Editing a minibinder against Holliday junction resolvase

The target is Holliday junction resolvase: MSRQKAKGTAFETQTVRYFRDRIDDPEGMIHREALHGTKDEGDIKGLYIGGRSVVLECKAHRRFALADWLEQAHQEAANAGADYGMVVFKRPGAGEKSMGDQYVLMDLNTLARLAGAVEGDGDE

The starting binder is: MEEKLSKEEMIKILKELIKEVQERIKEISGMSPEELKKEYRKSNPFGVPKKGMDKEILKLKKNYEEIKKRKSESILKQLLFTLYKLLEEVEKE

Predicted structure:
Amino acid sequence: MSRQKAKGTAFETQTVRYFRDRIDDPEGMIHREALHGTKDEGDIKGLYIGGRSVVLECKAHRRFALADWLEQAHQEAANAGADYGMVVFKRPGAGEKSMGDQYVLMDLNTLARLAGAVEGDGDE
Amino acid sequence: MEEKLSKEEMIKILKELIKEVQERIKEISGMSPEELKKEYRKSNPFGVPKKGMDKEILKLKKNYEEIKKRKSESILKQLLFTLYKLLEEVEKE
Repeated sequence: MSRQKAKGTAFETQTVRYFRDRIDDPEGMIHREALHGTKDEGDIKGLYIGGRSVVLECKAHRRFALADWLEQAHQEAANAGADYGMVVFKRPGAGEKSMGDQYVLMDLNTLARLAGAVEGDGDE
Repeated sequence: MEEKLSKEEMIKILKELIKEVQERIKEISGMSPEELKKEYRKSNPFGVPKKGMDKEILKLKKNYEEIKKRKSESILKQLLFTLYKLLEEVEKE
């Protein structure tokens, strides 16, 4: 239990550092959300794509639970009032030196909205 | 259809917001609106919706209240280019 929590916290910290190193953020607005009891608004905030806000959920688990993770990220985005919720998750064998190789999970509807799709989910 | 803003209202809000973002970028980096437009023409910005543009415009205006607190030229330019693309789409209507 504590080893898994420590891996998750380290992964979040590495992820924030990755973005801060590559995005102009002198105010430190890209940040980890509270270390304790962080359940409602995602692990990482302060990211924007085309002026649209993104919250990230970070997963350093060995076993993938993609559907559950994505549902969690969407709920956290809704709670935060963010435009998008996405998951950053650990690629087996990728360490801190290869943080750019970690995986990002979003559903197809989210990708379509980033590309400019009309009326979102499923085009129904 | 239950759009709350007319085409004319959307254009007005977009032009006002574009001006604010341009001024903010000039404060940070000194880039002129003309230089920014030139960069935009070379860029491939993210898409914008063709329906519900009034909601998108209001959401971007709200997001700008937080973004303007930053000194990040890159984040501001991404917002600006989205606004440019929105203005083009609204004016096509």

All structures and outcomes here are computed predictions, and none has been tested by experiment.

What does G47->S + N63->D do to the starting binder?

Result: Predicted binding is reduced. The edits give a loop glycine a small polar side chain and put a negative charge on helix 3. Neither design can be placed reliably on the target, so contacts cannot explain the difference. The starting binder remains the template, the design on which the next edits are made.

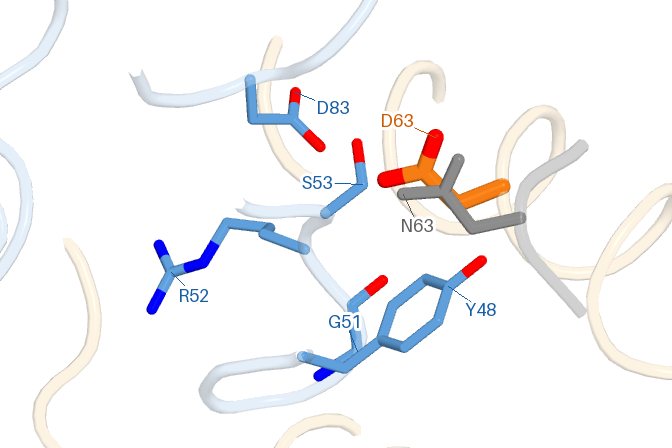
N63->D near target Y48, G51 and D83, with the old side chain gray, the new one orange and target residues blue. Here and below, any dashes link polar atoms that lie close in one sampled model; the discussion ignores those that don't recur across predictions.

How does the binder fare with G47->Q + V48->Y + K71->W + Q78->F?

Result: The modelled interaction gets weaker. This variant adds aromatic rings to the loops and helix 4, yet still has no dependable position on the target, leaving the cause unclear. The edits are dropped.

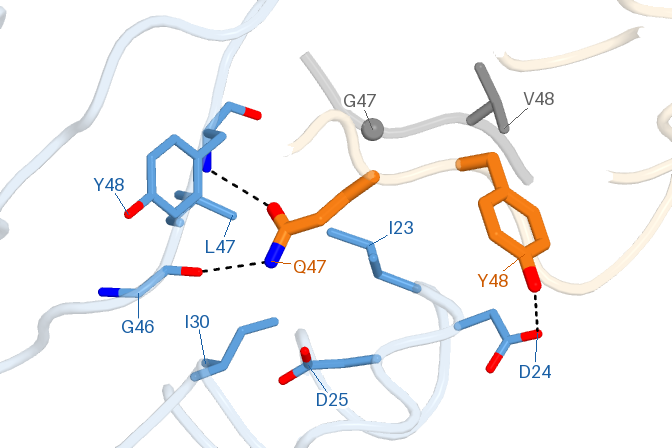
G47->Q and V48->Y near target I23, D24 and Y48, with the old binder laid onto the new pose.

What happens with R70->Y + E73->K?

Result: Predicted binding is improved, and the binder now takes up a well-defined position. Its loop residue Y70 rests against target M29, a pairing of ring and methionine that is often favorable. K73, on helix 4, only grazes target D24, though reversing the charge may suit that acidic neighbor. Either edit could be responsible, and both enter the template.

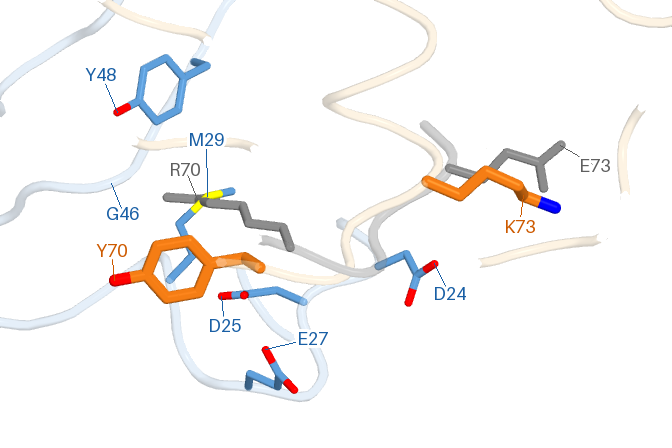
R70->Y and E73->K with target D24, E27 and M29.

What is the effect of K55->I + K69->A, both on helix 3?

Result: The pair is predicted to diminish binding. Binder position 55 makes no lasting contact in either form, while 69 goes from brushing target E27 to brushing E27 and M29. Elsewhere, binder E66, I67 and Y70 gain contacts, but I75 loses its packing against target M29 and Y48, and Q78 against target G50. The losses along helix 4 may outweigh the gains. The template stays.

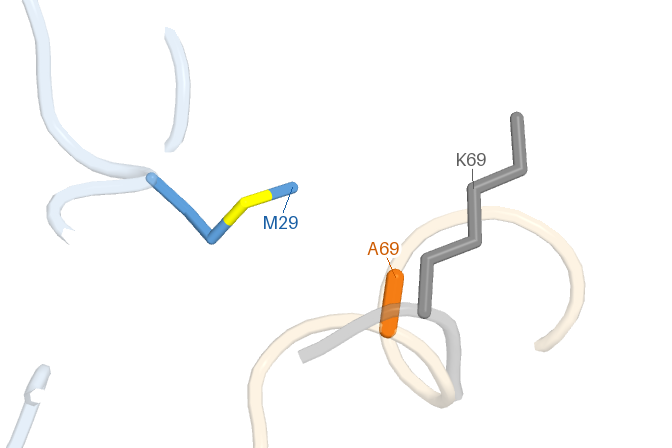
K69->A beside target M29.

What follows from E56->S + N63->T, on the same helix?

Result: Predicted binding is reduced. Binder E56 forms a salt bridge with target R52, whereas the short S56 merely skims target E119. T63 preserves the packing against target Y48 and the hydrogen bond to the G51 backbone, but lacks the bond N63 makes to target D83. Binder F46, Q78 and L79 also lose packing at target G50 and G51. Any of these losses could contribute, and neither edit is kept.

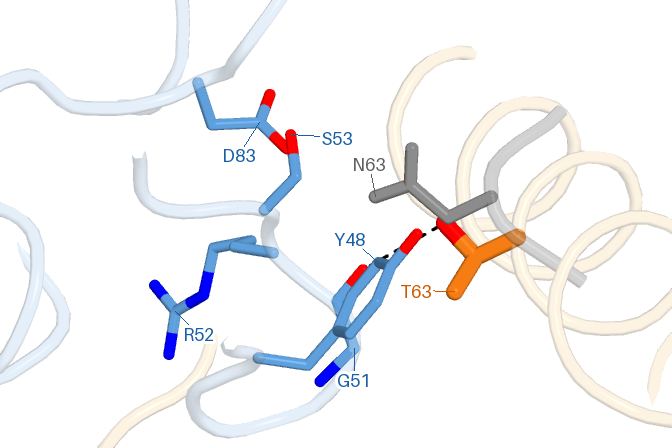
N63->T among target Y48, G51 and D83.

How does V48->N + P49->Y + K50->N + N63->L compare with the template?

Result: The modelled interaction gets much weaker, with no reliable placement left. In the template, loop residues 48 to 50 touch the target only lightly, while N63 hydrogen bonds to target G51 and D83. A leucine side chain cannot make those bonds, which is a plausible cause, although the loop edits may share the blame. The variant is set aside.

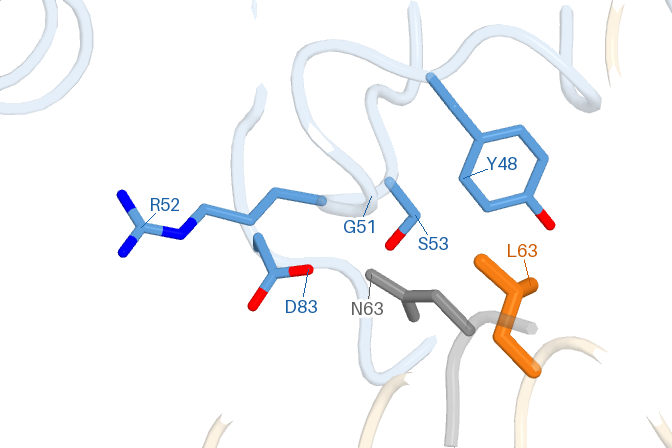
N63->L with target Y48, G51 and D83.

What does K51->L + K69->G + L79->Y + T82->K do?

Result: It is predicted to impair binding severely, and the binder's position becomes uncertain. Binder K51 and K69 have little or no contact in the template. On helix 4, however, L79 lies against target G51 and T82 hydrogen bonds to the backbone of target G50. Glycines let a helix approach closely, so larger side chains may not fit here. G69 could also destabilize helix 3. The template is retained.

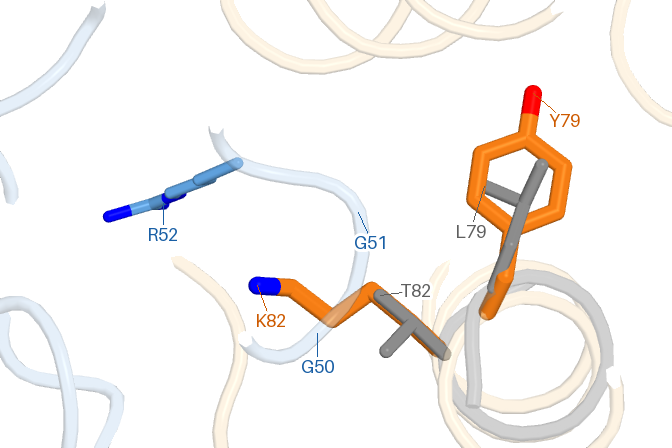
L79->Y and T82->K next to target G50, G51 and R52.

What about F46->A + K51->E + N63->T + I67->A?

Result: Predicted binding is greatly reduced, and no trustworthy arrangement emerges. The template sets F46 against target G50, and N63 and I67 against target Y48, while its K51 has no steady partner. Trimming F46 and I67 while altering N63 probably removes too much support, though the effects cannot be separated. None is carried forward.

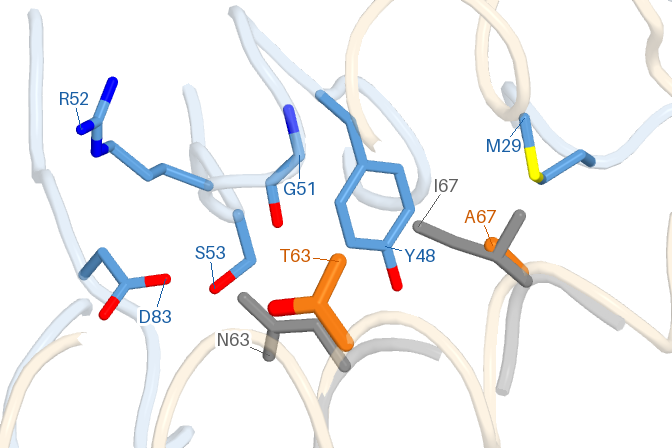
N63->T and I67->A near target M29, Y48 and D83, with the variant laid onto the earlier design's pose.

How does the binder respond to V48->W + K59->Y + K69->N + Y70->H?

Result: The modelled interaction weakens sharply, leaving the binder without a dependable position. Its original V48, K59 and K69 make only glancing contacts, whereas Y70 leans on target M29. A smaller, more polar histidine may cover the methionine less well, or the new rings at 48 and 59 may crowd the interface. The template stands.

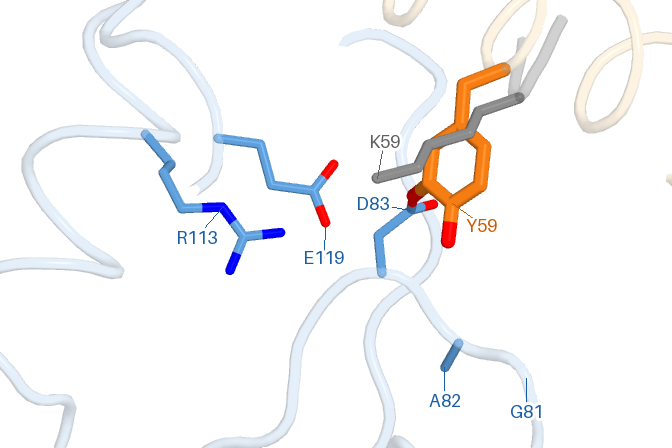
K59->Y near target G81, A82 and D83.

What comes of E56->Q + I75->V?

Result: The pair is predicted to boost binding greatly. On helix 3, Q56 replaces the salt bridge to target R52 with a hydrogen bond. On helix 4, the smaller V75 still sits against target M29 and Y48 but no longer against I23. Binder F46 also loses its packing with target G50, and G47 its backbone bond to R52. These contacts do not explain so large a gain, and neither edit is tested alone. Both join the template.

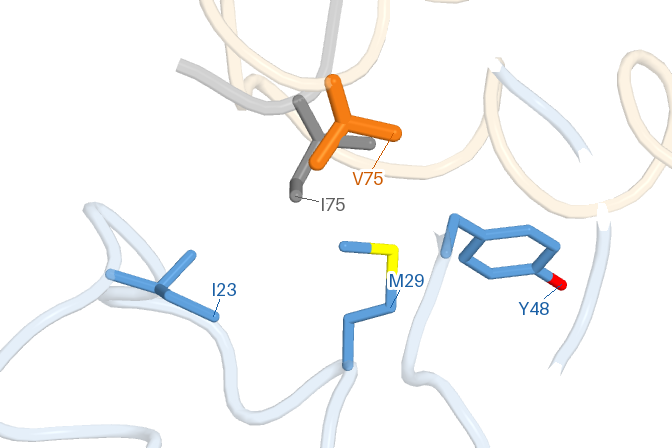
I75->V with target I23, M29 and Y48.

What do the loop edits P49->Y + K51->N change?

Result: Predicted binding is reduced. Binder position 49 shifts its packing from target G122 to R113, and 51 remains marginal. Between them, K50 loses a backbone hydrogen bond with target V118 and a salt bridge with E119, although binder F46 gains packing against target I49. Removing the rigid proline may reshape the loop. These edits are not adopted.

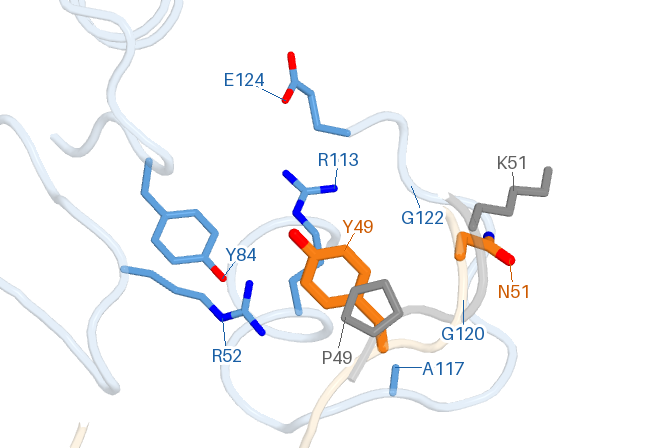
P49->Y and K51->N near target R113, G120 and G122.

How does I67->V + T82->Y turn out?

Result: The modelled interaction gets far weaker, and the binder can no longer be placed with confidence. Valine shortens the side chain that meets target Y48, while tyrosine puts a large ring where threonine bonds to the backbone of target G50. Either change could spoil the fit, and the template keeps I67 and T82.

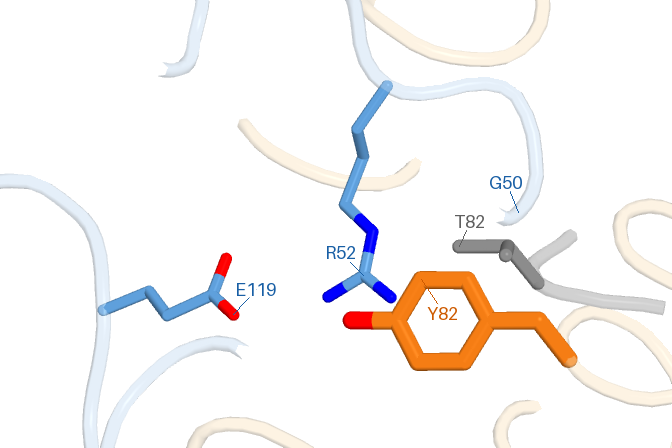
T82->Y beside target G50, R52 and E119.

What is the outcome of F46->S + G47->E?

Result: Predicted binding is essentially unchanged. In this binder loop, S46 gives up faint contacts with target A115 and G116, while E47 settles against G116. Binder K59 gains a hydrogen bond to the backbone of target G81, but K50 loses its bonds to target V118 and E119. The gains and losses seem to cancel, and the template stays as it is.

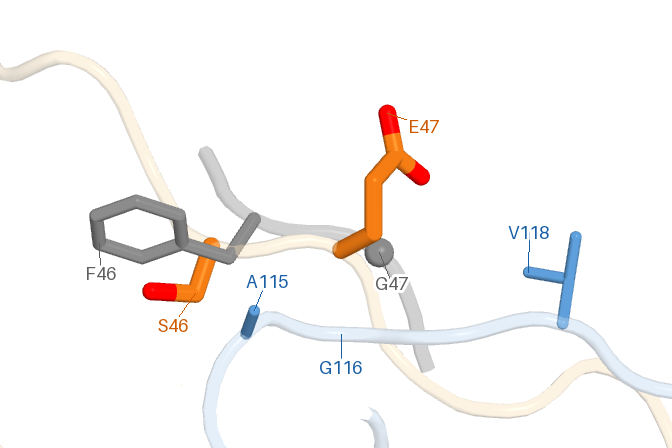
F46->S and G47->E with target A115, G116 and V118.

What happens with the combination K37->Y + F46->S + G47->E + S72->V?

Result: The modelled interaction gets stronger. Binder loop position 72 trades a hydrogen bond to the backbone of target D24 for packing against I23, D25 and M29. Position 37, on helix 2, has no steady contact before or after. S46 and E47 behave as in the previous variant, and K59 again bonds to target G81, while binder K50 and Q78 lose contacts. Since the edits at 46 and 47 are neutral by themselves, valine covering a largely nonpolar patch is the likeliest explanation, though Y37 cannot be excluded. All four edits pass into the template.

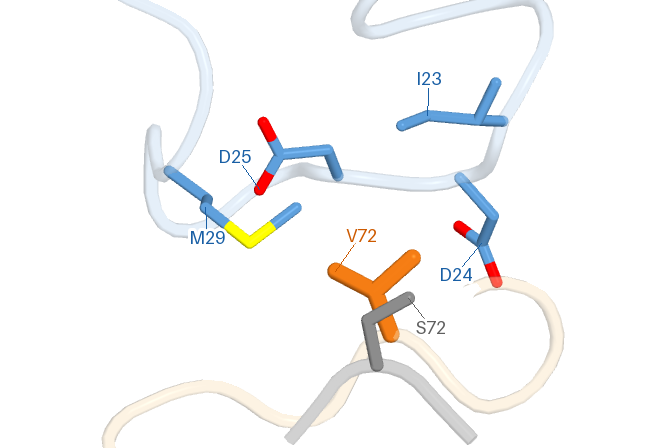
S72->V among target I23, D24, D25 and M29.

What does P49->Q + K51->S do to this template?

Result: Predicted binding stays about the same. Binder P49 and K51 only skim the target, whereas Q49 lies against target E119 and S51 hydrogen bonds to it. Such polar contacts may gain little over contact with water. The edits are left out.

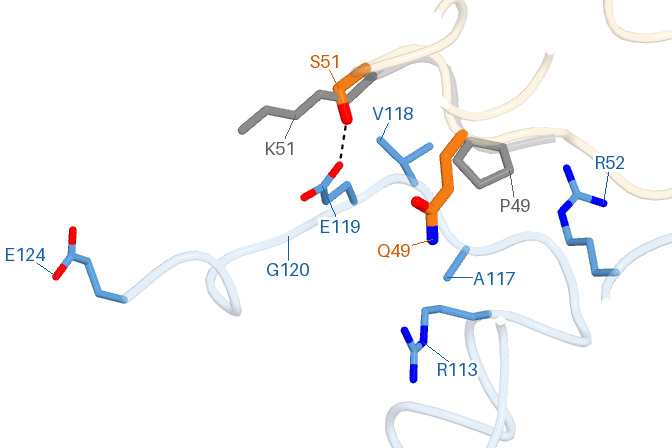
P49->Q and K51->S near target V118, E119 and G120.

How does the binder fare with I67->A + T82->Y?

Result: The pair is predicted to diminish binding greatly. Binder A67 still meets target Y48, but with less surface to offer. Y82 lies against target R52 in place of bonding to the G50 backbone, and binder Q56 loses its hydrogen bond to R52. The ring may disturb that arginine, but both variants containing Y82 also shrink residue 67, so the cause is not isolated. The template is kept.

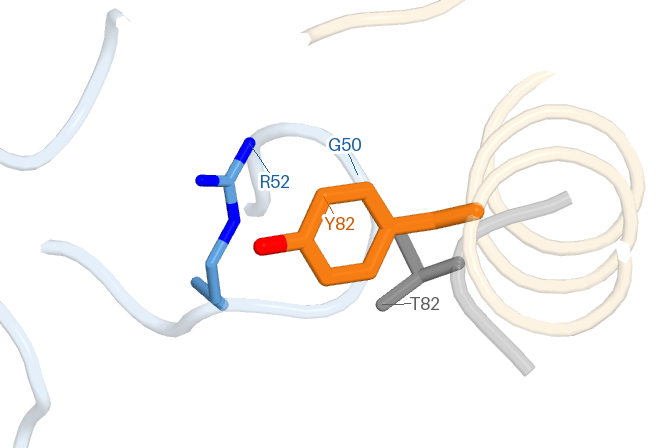
T82->Y with target G50 and R52.

The best design carries K37->Y + F46->S + G47->E + E56->Q + R70->Y + S72->V + E73->K + I75->V. Its interface is modelled with confidence, and its predicted binding is far stronger than that of the starting binder.

Its sequence is: MEEKLSKEEMIKILKELIKEVQERIKEISGMSPEELYKEYRKSNPSEVPKKGMDKQILKLKKNYEEIKKYKVKSVLKQLLFTLYKLLEEVEKE

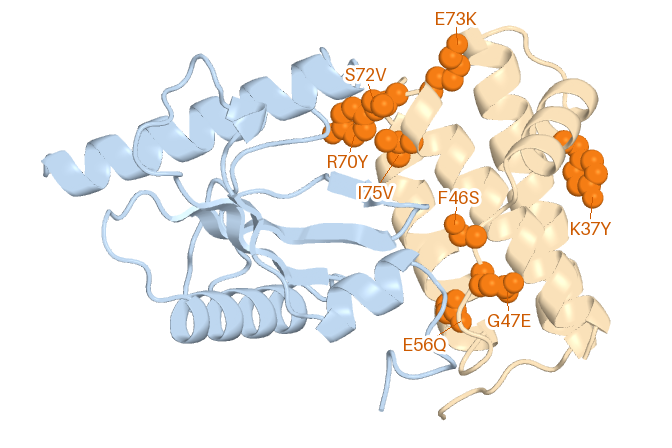
The final complex, with the target pale blue, the binder pale orange and side chains that differ from the start as orange spheres.

Against this target, the predictions favor nonpolar cover for the patch formed by I23, M29 and Y48. The binder supplies it with tyrosine at 70, compact valines at 72 and 75, and isoleucine at 67. Around target G50 and G51, they favor leucines at binder 60 and 79, together with polar side chains that bond to the target backbone: N63, Q78 and T82. Binder Q56 adds a neutral hydrogen bond partner for target R52, and K59 a positive charge for target D83.

The predictions argue against bulky residues at binder 79 and 82, smaller ones at 67, and replacing N63, though each warning comes from variants with several edits. New contacts from the binder loop spanning 46 to 51 bring no predicted gain by themselves, so the nonpolar patch and the backbone hydrogen bonds appear to matter more.